# Antibody Fv variants against prefoldin subunit alpha

The target was prefoldin subunit alpha from Methanococcales.

Target sequence: MNEELQNQFMALDVYNQQVDKLKEELSNIDMMIMELLRSIESMEGLKSSKEILLPLGAGAFIKAEAQNPEKIVLSVGVDVLLEKNVDDVIVDFQKSVEELEKTKELVNNQIQKTNQEIVKLRSELEKRAAAIEQRSAQMKPKTN

Starting Fv, numbered sequentially along each chain: VH: EVQLVESGGGLVQPGGSLRLSCAASGYMSPFYIINWVRQAPGKGLEWMGWIKIENFDTIYADSVKGRFTFSLDTSKSTAYLQMNSLRAEDTAVYYCARRITRYSPAYWGQGTLVTVSS VL: DIQMTQSPSSLSASVGDRVTITCKASQNISSYLAWYQQKPGKAPKALIYSASHLQSGVPYRFSGSGSGTDFTLTISSLQPEDFATYYCQQLYSDLYTFGQGTKVEIK

Modelled complex:
């Protein structure tokens, strides 16, 4: 009886740790999506204004003008650069956002499944705790 | 698969108040925008406004400004629509829809019916 | 406010017909337009975003075109499941207004 209770507590702890890791994965995916969305917004802004801010480091910037705002240079691998039309890059980044959102759905589904197991295990632990408390109340000493 | 579930609709008298909920099946990312849209019986879609998860910024259509308020409880992955001073012309199915950017598709809930009558 | 006007407001067509629905904006909205399909008693379903980009899982018989003020949704060969009401929505301004809808009915 005590051994089964200990095994259930250990299983509950493992499930909670799994949920925490999955939530961290969601946060990491959201950081990737936010980077893509900022890039899309910047490229859309180039359609109405060629003025950009170039970082110089340490929080300093210089104003610059995009020469060819219709073309974007992408890093597509180690030391590999590709020039593409800005509209095509925007479409590609939107597709990447959609793919990452699908990955988030899978992670969310796994979290839901794991939480269902946590609920089941907690219900069993509560039933066992109630049974133990009822036995203790039948044997409880009279006093302070 | 994104799921949004609206709830809290029902029958209410003119001048009354009602609060609708829009519960998301998963975590609401900071960059999400929750739109509210309604459709009166036999009529077209009417955009009512949006709320941004990140900073709670809101925009309201003129038809509902001052009477309706959007809010969020991010710990429950739920958006709320508080409707006050309800009128017969507010009778509609109310939808929430999630959008990431204005360049991407919206994902809709199934809607909840609000009937305003004596 | 940007007004969106759809034409026609309704039409009757047969299975296999080519159907064209137009949406006109009261000002230039670039390509910031979406198209939706709605069947009776159901929520709207996204078809097209950014004027011409087909939503994942939408049949290729649907297509969108246009920019600026004049936009078109085309169904190349109408199927029985395509009888529905179609809406455009502008996303250029912060006030995401809809067109009034176009009902496509069986002839």

All structures were computed rather than measured, so every effect on binding is a prediction.

(1) Changing P to L at heavy-chain position 105, in CDR-H3, improved predicted binding. The proline had only grazed target E98, and the leucine made no lasting contact. Elsewhere, heavy-chain Q3 and light-chain Q55 gained hydrogen bonds to target E105 and E98, respectively, and light-chain Y49 settled against target Q94. Removing the rigid proline may have let the surrounding interface adjust. The change was carried forward.

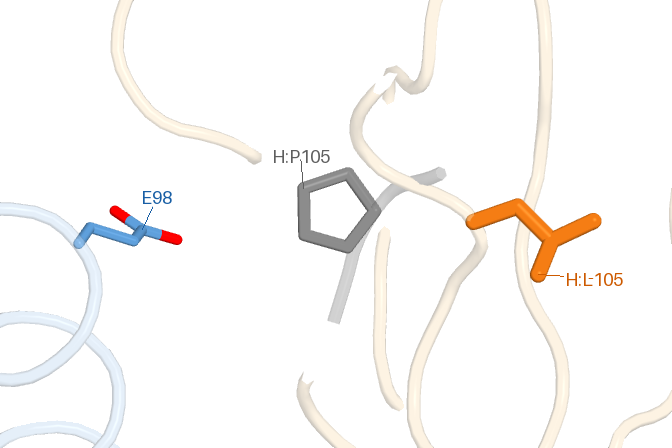
Heavy-chain P (gray) to L (orange) at position 105, with target E98 in blue. Only one of the repeated predictions is pictured each time, with dashes for its possible hydrogen bonds; the text goes by what most predictions agree on, which may be fewer bonds.

(2) S to R at heavy-chain position 29, in CDR-H1, was predicted to weaken binding greatly. The serine had hydrogen-bonded to target D30 and K104. Arginine may be too large for this site or repelled by the lysine, but the mutant could not be placed reliably on the target.

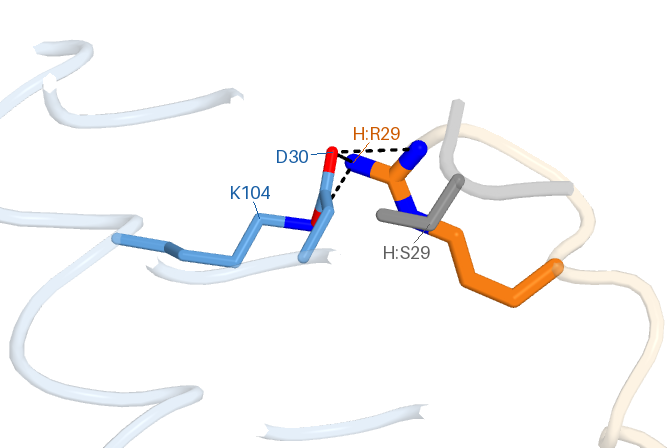
Heavy-chain S to R at position 29, with target D30 and K104.

(3) With two heavy-chain changes, Y to H at position 32 and T to N at position 101, predicted affinity was much lower. In CDR-H1, histidine kept the tyrosine's hydrogen bond to target E101 but lost both the packing there and the bond to target K104. In CDR-H3, asparagine preserved the threonine's hydrogen bond to target Q94 but packed against target L37 instead. The salt bridge from heavy-chain R98 to target E101 also disappeared. New contacts elsewhere apparently did not compensate, and neither change could be blamed alone.

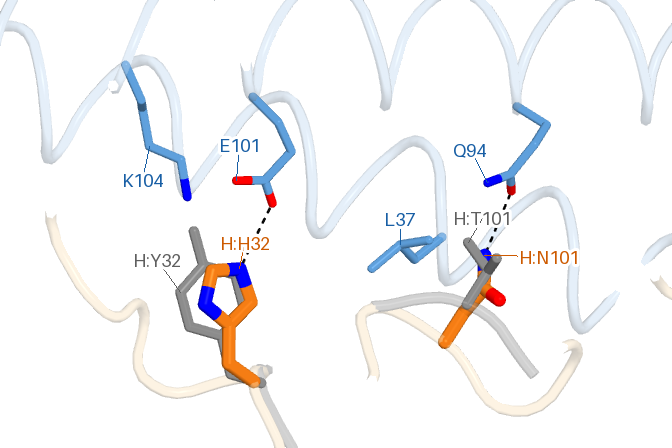
Heavy-chain Y to H at position 32 and T to N at position 101, with target L37, Q94, E101 and K104.

(4) Pairing Y to T at heavy-chain position 32 with S to Y at light-chain position 56 sharply reduced predicted binding. Threonine, probably too short, lost the tyrosine's contacts with target E101 and K104, while the new CDR-L2 tyrosine only brushed the target, as the serine had. Light-chain Q55 lost its bond to target E98, and heavy-chain R98 came close to the similarly charged target K104.

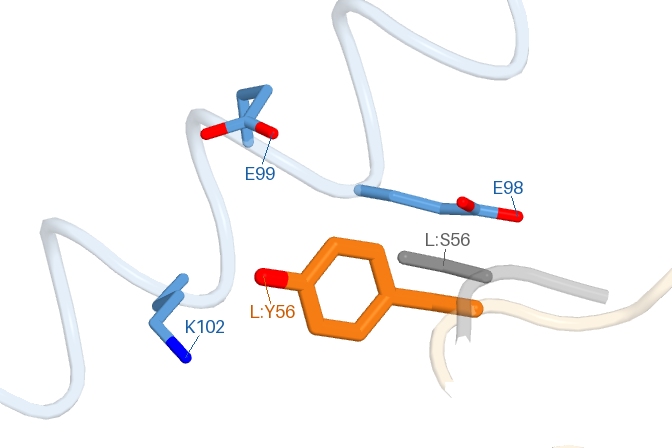
Light-chain S to Y at position 56, with target E98, E99 and K102.

(5) Y to N at heavy-chain position 27, together with H to F at light-chain position 53, left predicted binding essentially unchanged. Both kept their predecessors' packing, against target L26 and V91, respectively. The asparagine added hydrogen bonds to target D30 and N108, perhaps offset by contacts lost at heavy-chain Q3, S25 and I100. Mutant 1 remained the best design so far.

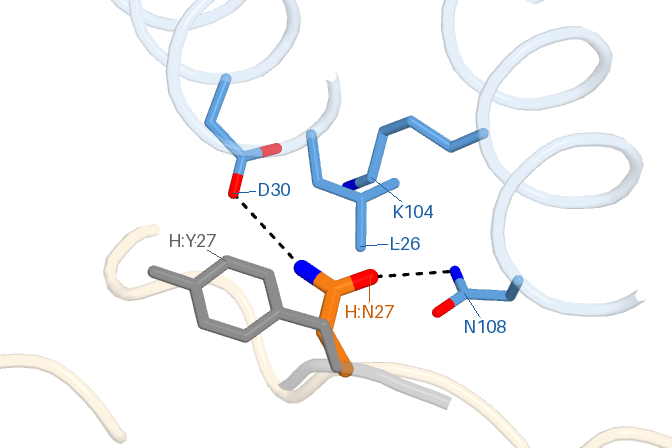
Heavy-chain Y to N at position 27, with target L26, D30, K104 and N108.

(6) The heavy-chain changes I to V at position 100 and Y to R at position 103, both in CDR-H3, gave far lower predicted affinity. The tyrosine had rested against target I40, E44 and I90 and hydrogen-bonded to E44. Arginine instead engaged target Q94 and formed a salt bridge with target E98, while valine kept the isoleucine's contact with target L37 but not E101. The new charge pair seemingly could not make up for these losses.

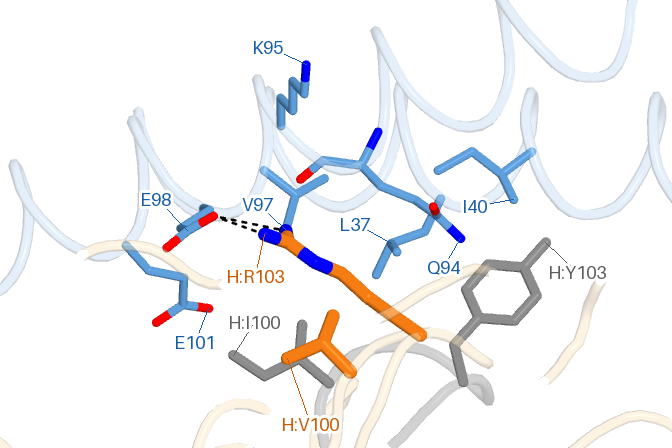
Heavy-chain I to V at position 100 and Y to R at position 103, with target L37, I40, Q94, E98 and E101.

(7) Combining I to V at heavy-chain position 100 with S to L at light-chain position 50 was predicted to strengthen binding. Valine retained packing against target E101 but not L37, and leucine lightly touched target I90 and V91, where serine had made no stable contact. Heavy-chain T101 gained packing against target V97, as did light-chain Y32 against target E44, and a backbone hydrogen bond joined heavy-chain S25 to target N108. The benefit may reflect a closer overall fit and could not be assigned to either change. Both were carried forward.

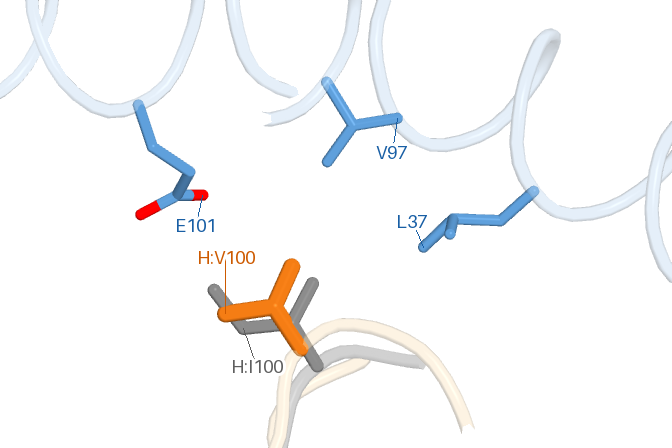
Heavy-chain I to V at position 100, with target L37, V97 and E101.

(8) Y to S at heavy-chain position 103 reduced predicted binding relative to mutant 7, now the best design so far. Serine kept none of the tyrosine's contacts with target I40, E44 and I90, and heavy-chain T101 lost its bond to target Q94. A small hydroxyl side chain presumably lacked the reach and packing surface of the ring.

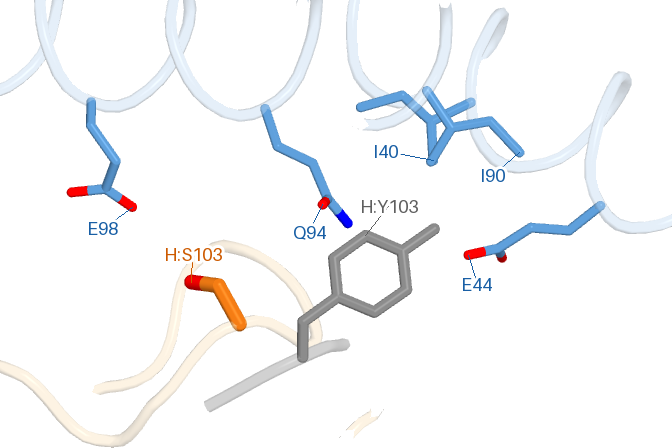
Heavy-chain Y to S at position 103, with target I40, E44, I90, Q94 and E98.

(9) After a change of Y to L at heavy-chain position 103, predicted affinity was much lower. Leucine lay against target Q94 and E98, away from the tyrosine's patch, and had no hydroxyl to offer target E44. Hydrophobicity alone therefore seemed insufficient here.

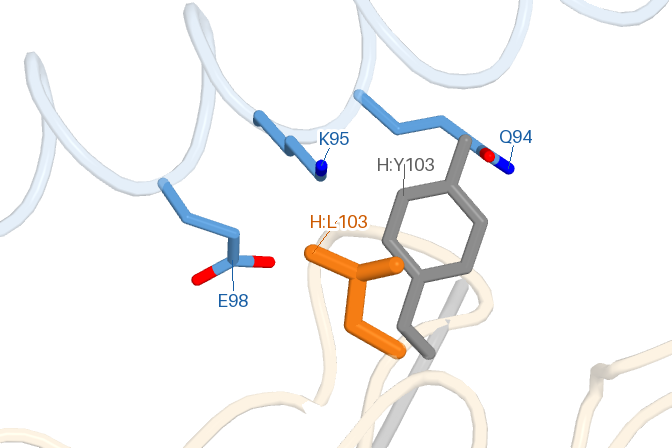
Heavy-chain Y to L at position 103, with target Q94, K95 and E98 and the earlier binder overlaid on the new pose.

(10) Changing Y to V at heavy-chain position 32 was predicted to weaken binding. The short, nonpolar valine lost the hydrogen bonds to target E101 and K104 and made no persistent contact. Because it was made alone, this change supported a role for the tyrosine that mutants 3 and 4 had only suggested.

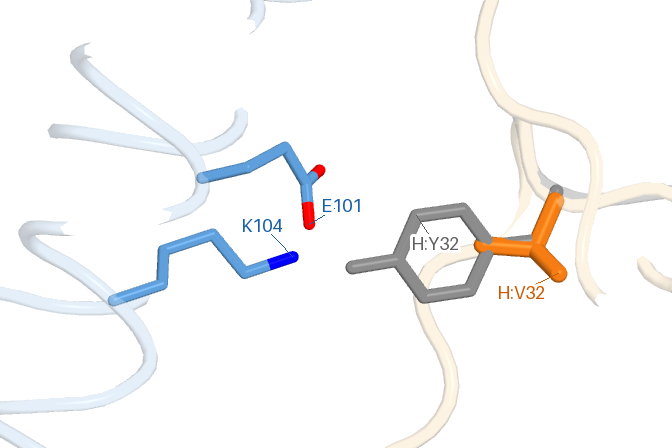
Heavy-chain Y to V at position 32, with target E101 and K104.

(11) Y to K at light-chain position 49, in the framework, greatly reduced predicted binding. Packing against target Q94 gave way to a salt bridge with target E98. Meanwhile, heavy-chain R98 lost its salt bridge to target E101, and heavy-chain T101 its bond to target Q94. These losses probably outweighed the new pairing.

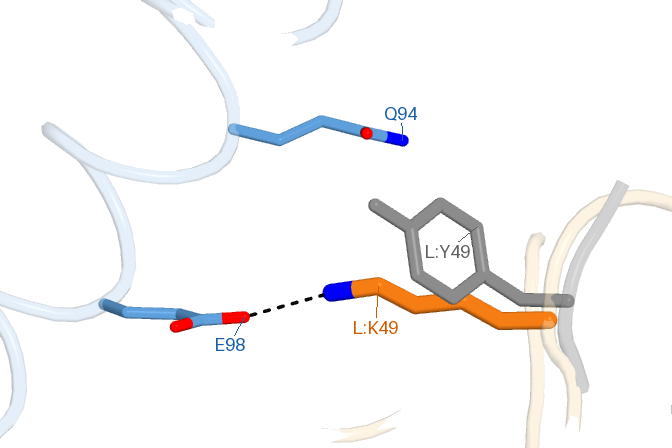
Light-chain Y to K at position 49, with target Q94 and E98 and the earlier binder overlaid on the new pose.

(12) For the light-chain mutant with Y to H at position 49 and H to V at position 53, predicted affinity was far lower. The new residues still packed against target Q94 and V91, respectively. Heavy-chain S25 lost its backbone bond to target N108, but other contacts formed, leaving the size of the drop unexplained.

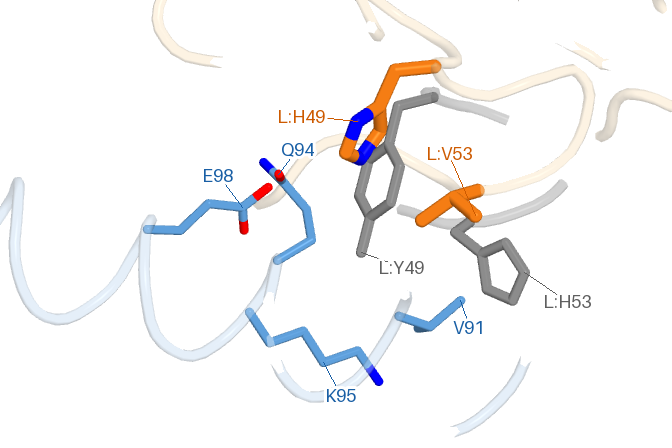
Light-chain Y to H at position 49 and H to V at position 53, with target V91, Q94, K95 and E98.

(13) In the heavy chain, F to I at position 31 plus Y to V at position 107 reduced predicted binding. Phenylalanine had spanned target D30, I33, M34 and L37, whereas isoleucine reached only I33 and M34. Valine lost the tyrosine's marginal contact with target E101, and heavy-chain S29 lost its bond to target K104. Poorer coverage of the hydrophobic helix face was a plausible cause, although the changes were not tested separately.

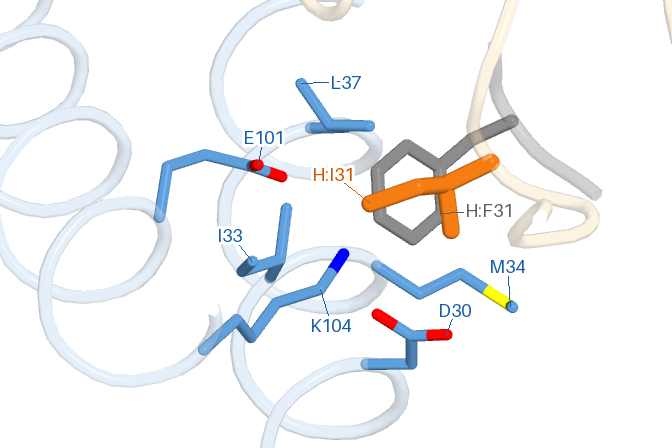
Heavy-chain F to I at position 31, with target D30, I33, M34 and L37.

(14) S to N at heavy-chain position 29 and Y to D at heavy-chain position 103 were together predicted to weaken binding severely. The modeled placement was too uncertain to show what replaced the serine's bonds to target D30 and K104 or the tyrosine's packing. Crowding by asparagine and repulsion between aspartate and target E44 were both possible.

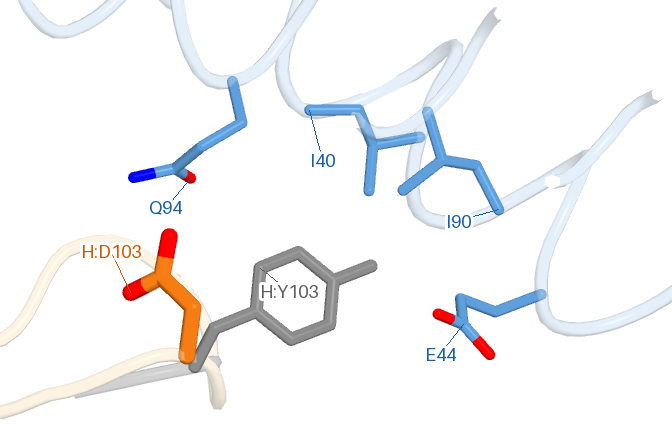
Heavy-chain Y to D at position 103, overlaid on the earlier design's pose, with target I40, E44, I90 and Q94.

(15) Reverting V to I at heavy-chain position 100 while changing Y to L at heavy-chain position 103 made predicted affinity much lower. Isoleucine touched target L37 and V97 as well as E101, but leucine again left the tyrosine's patch for target Q94. Given mutant 9, the missing tyrosine was the likely cause.

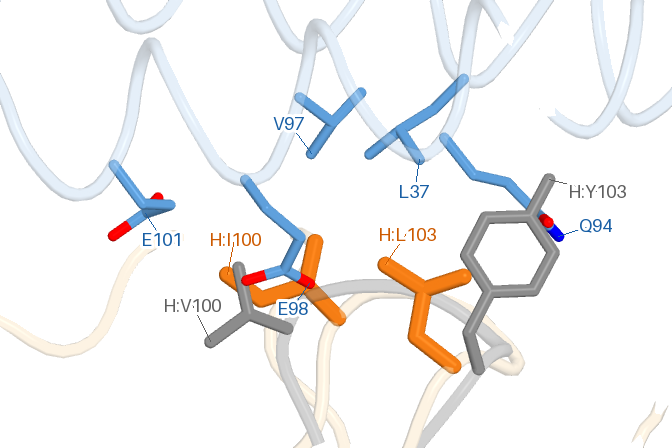
Heavy-chain V to I at position 100 and Y to L at position 103, with target L37, Q94, V97 and E101 and the earlier binder overlaid on the new pose.

Mutant 7 was the best overall, with a confidently modeled interface, and it ranked far higher than the starting design in predicted binding. It carried P to L at heavy-chain position 105, I to V at heavy-chain position 100 and S to L at light-chain position 50.

Final sequence: VH: EVQLVESGGGLVQPGGSLRLSCAASGYMSPFYIINWVRQAPGKGLEWMGWIKIENFDTIYADSVKGRFTFSLDTSKSTAYLQMNSLRAEDTAVYYCARRVTRYSLAYWGQGTLVTVSS VL: DIQMTQSPSSLSASVGDRVTITCKASQNISSYLAWYQQKPGKAPKALIYLASHLQSGVPYRFSGSGSGTDFTLTISSLQPEDFATYYCQQLYSDLYTFGQGTKVEIK

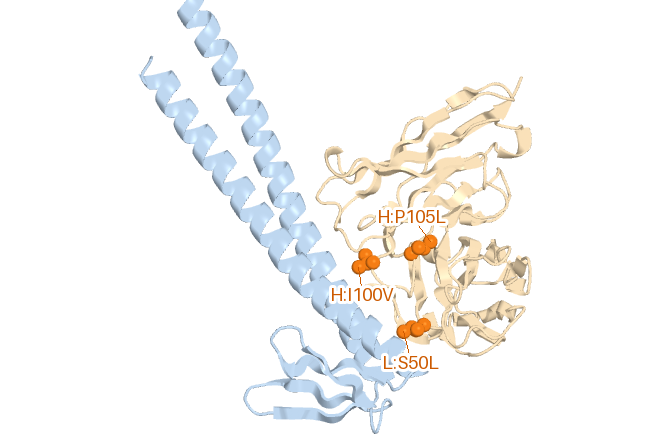
The final complex, with the target in pale blue, the binder in pale orange and the changed side chains as orange spheres.

On this helical surface, the predictions favored aromatic side chains at three heavy-chain positions. Y103 covered target I40 and I90 while hydrogen-bonding to E44, and Y32 bridged target E101 and K104. F31 spanned target I33, M34 and L37, although its support came only from a double mutant. A small polar serine suited heavy-chain position 29, and tyrosine suited light-chain position 49 beside target Q94. Heavy-chain R98 supplied a salt bridge to target E101, and heavy-chain T101 a hydrogen bond to target Q94.

Predicted gains came with those residues left intact, from leucine at heavy-chain position 105 and from heavy-chain V100 paired with light-chain L50. The models argued against shrinking the contacting tyrosines at heavy-chain positions 32 and 103, enlarging heavy-chain S29, or trading aromatic packing for a salt bridge to target E98.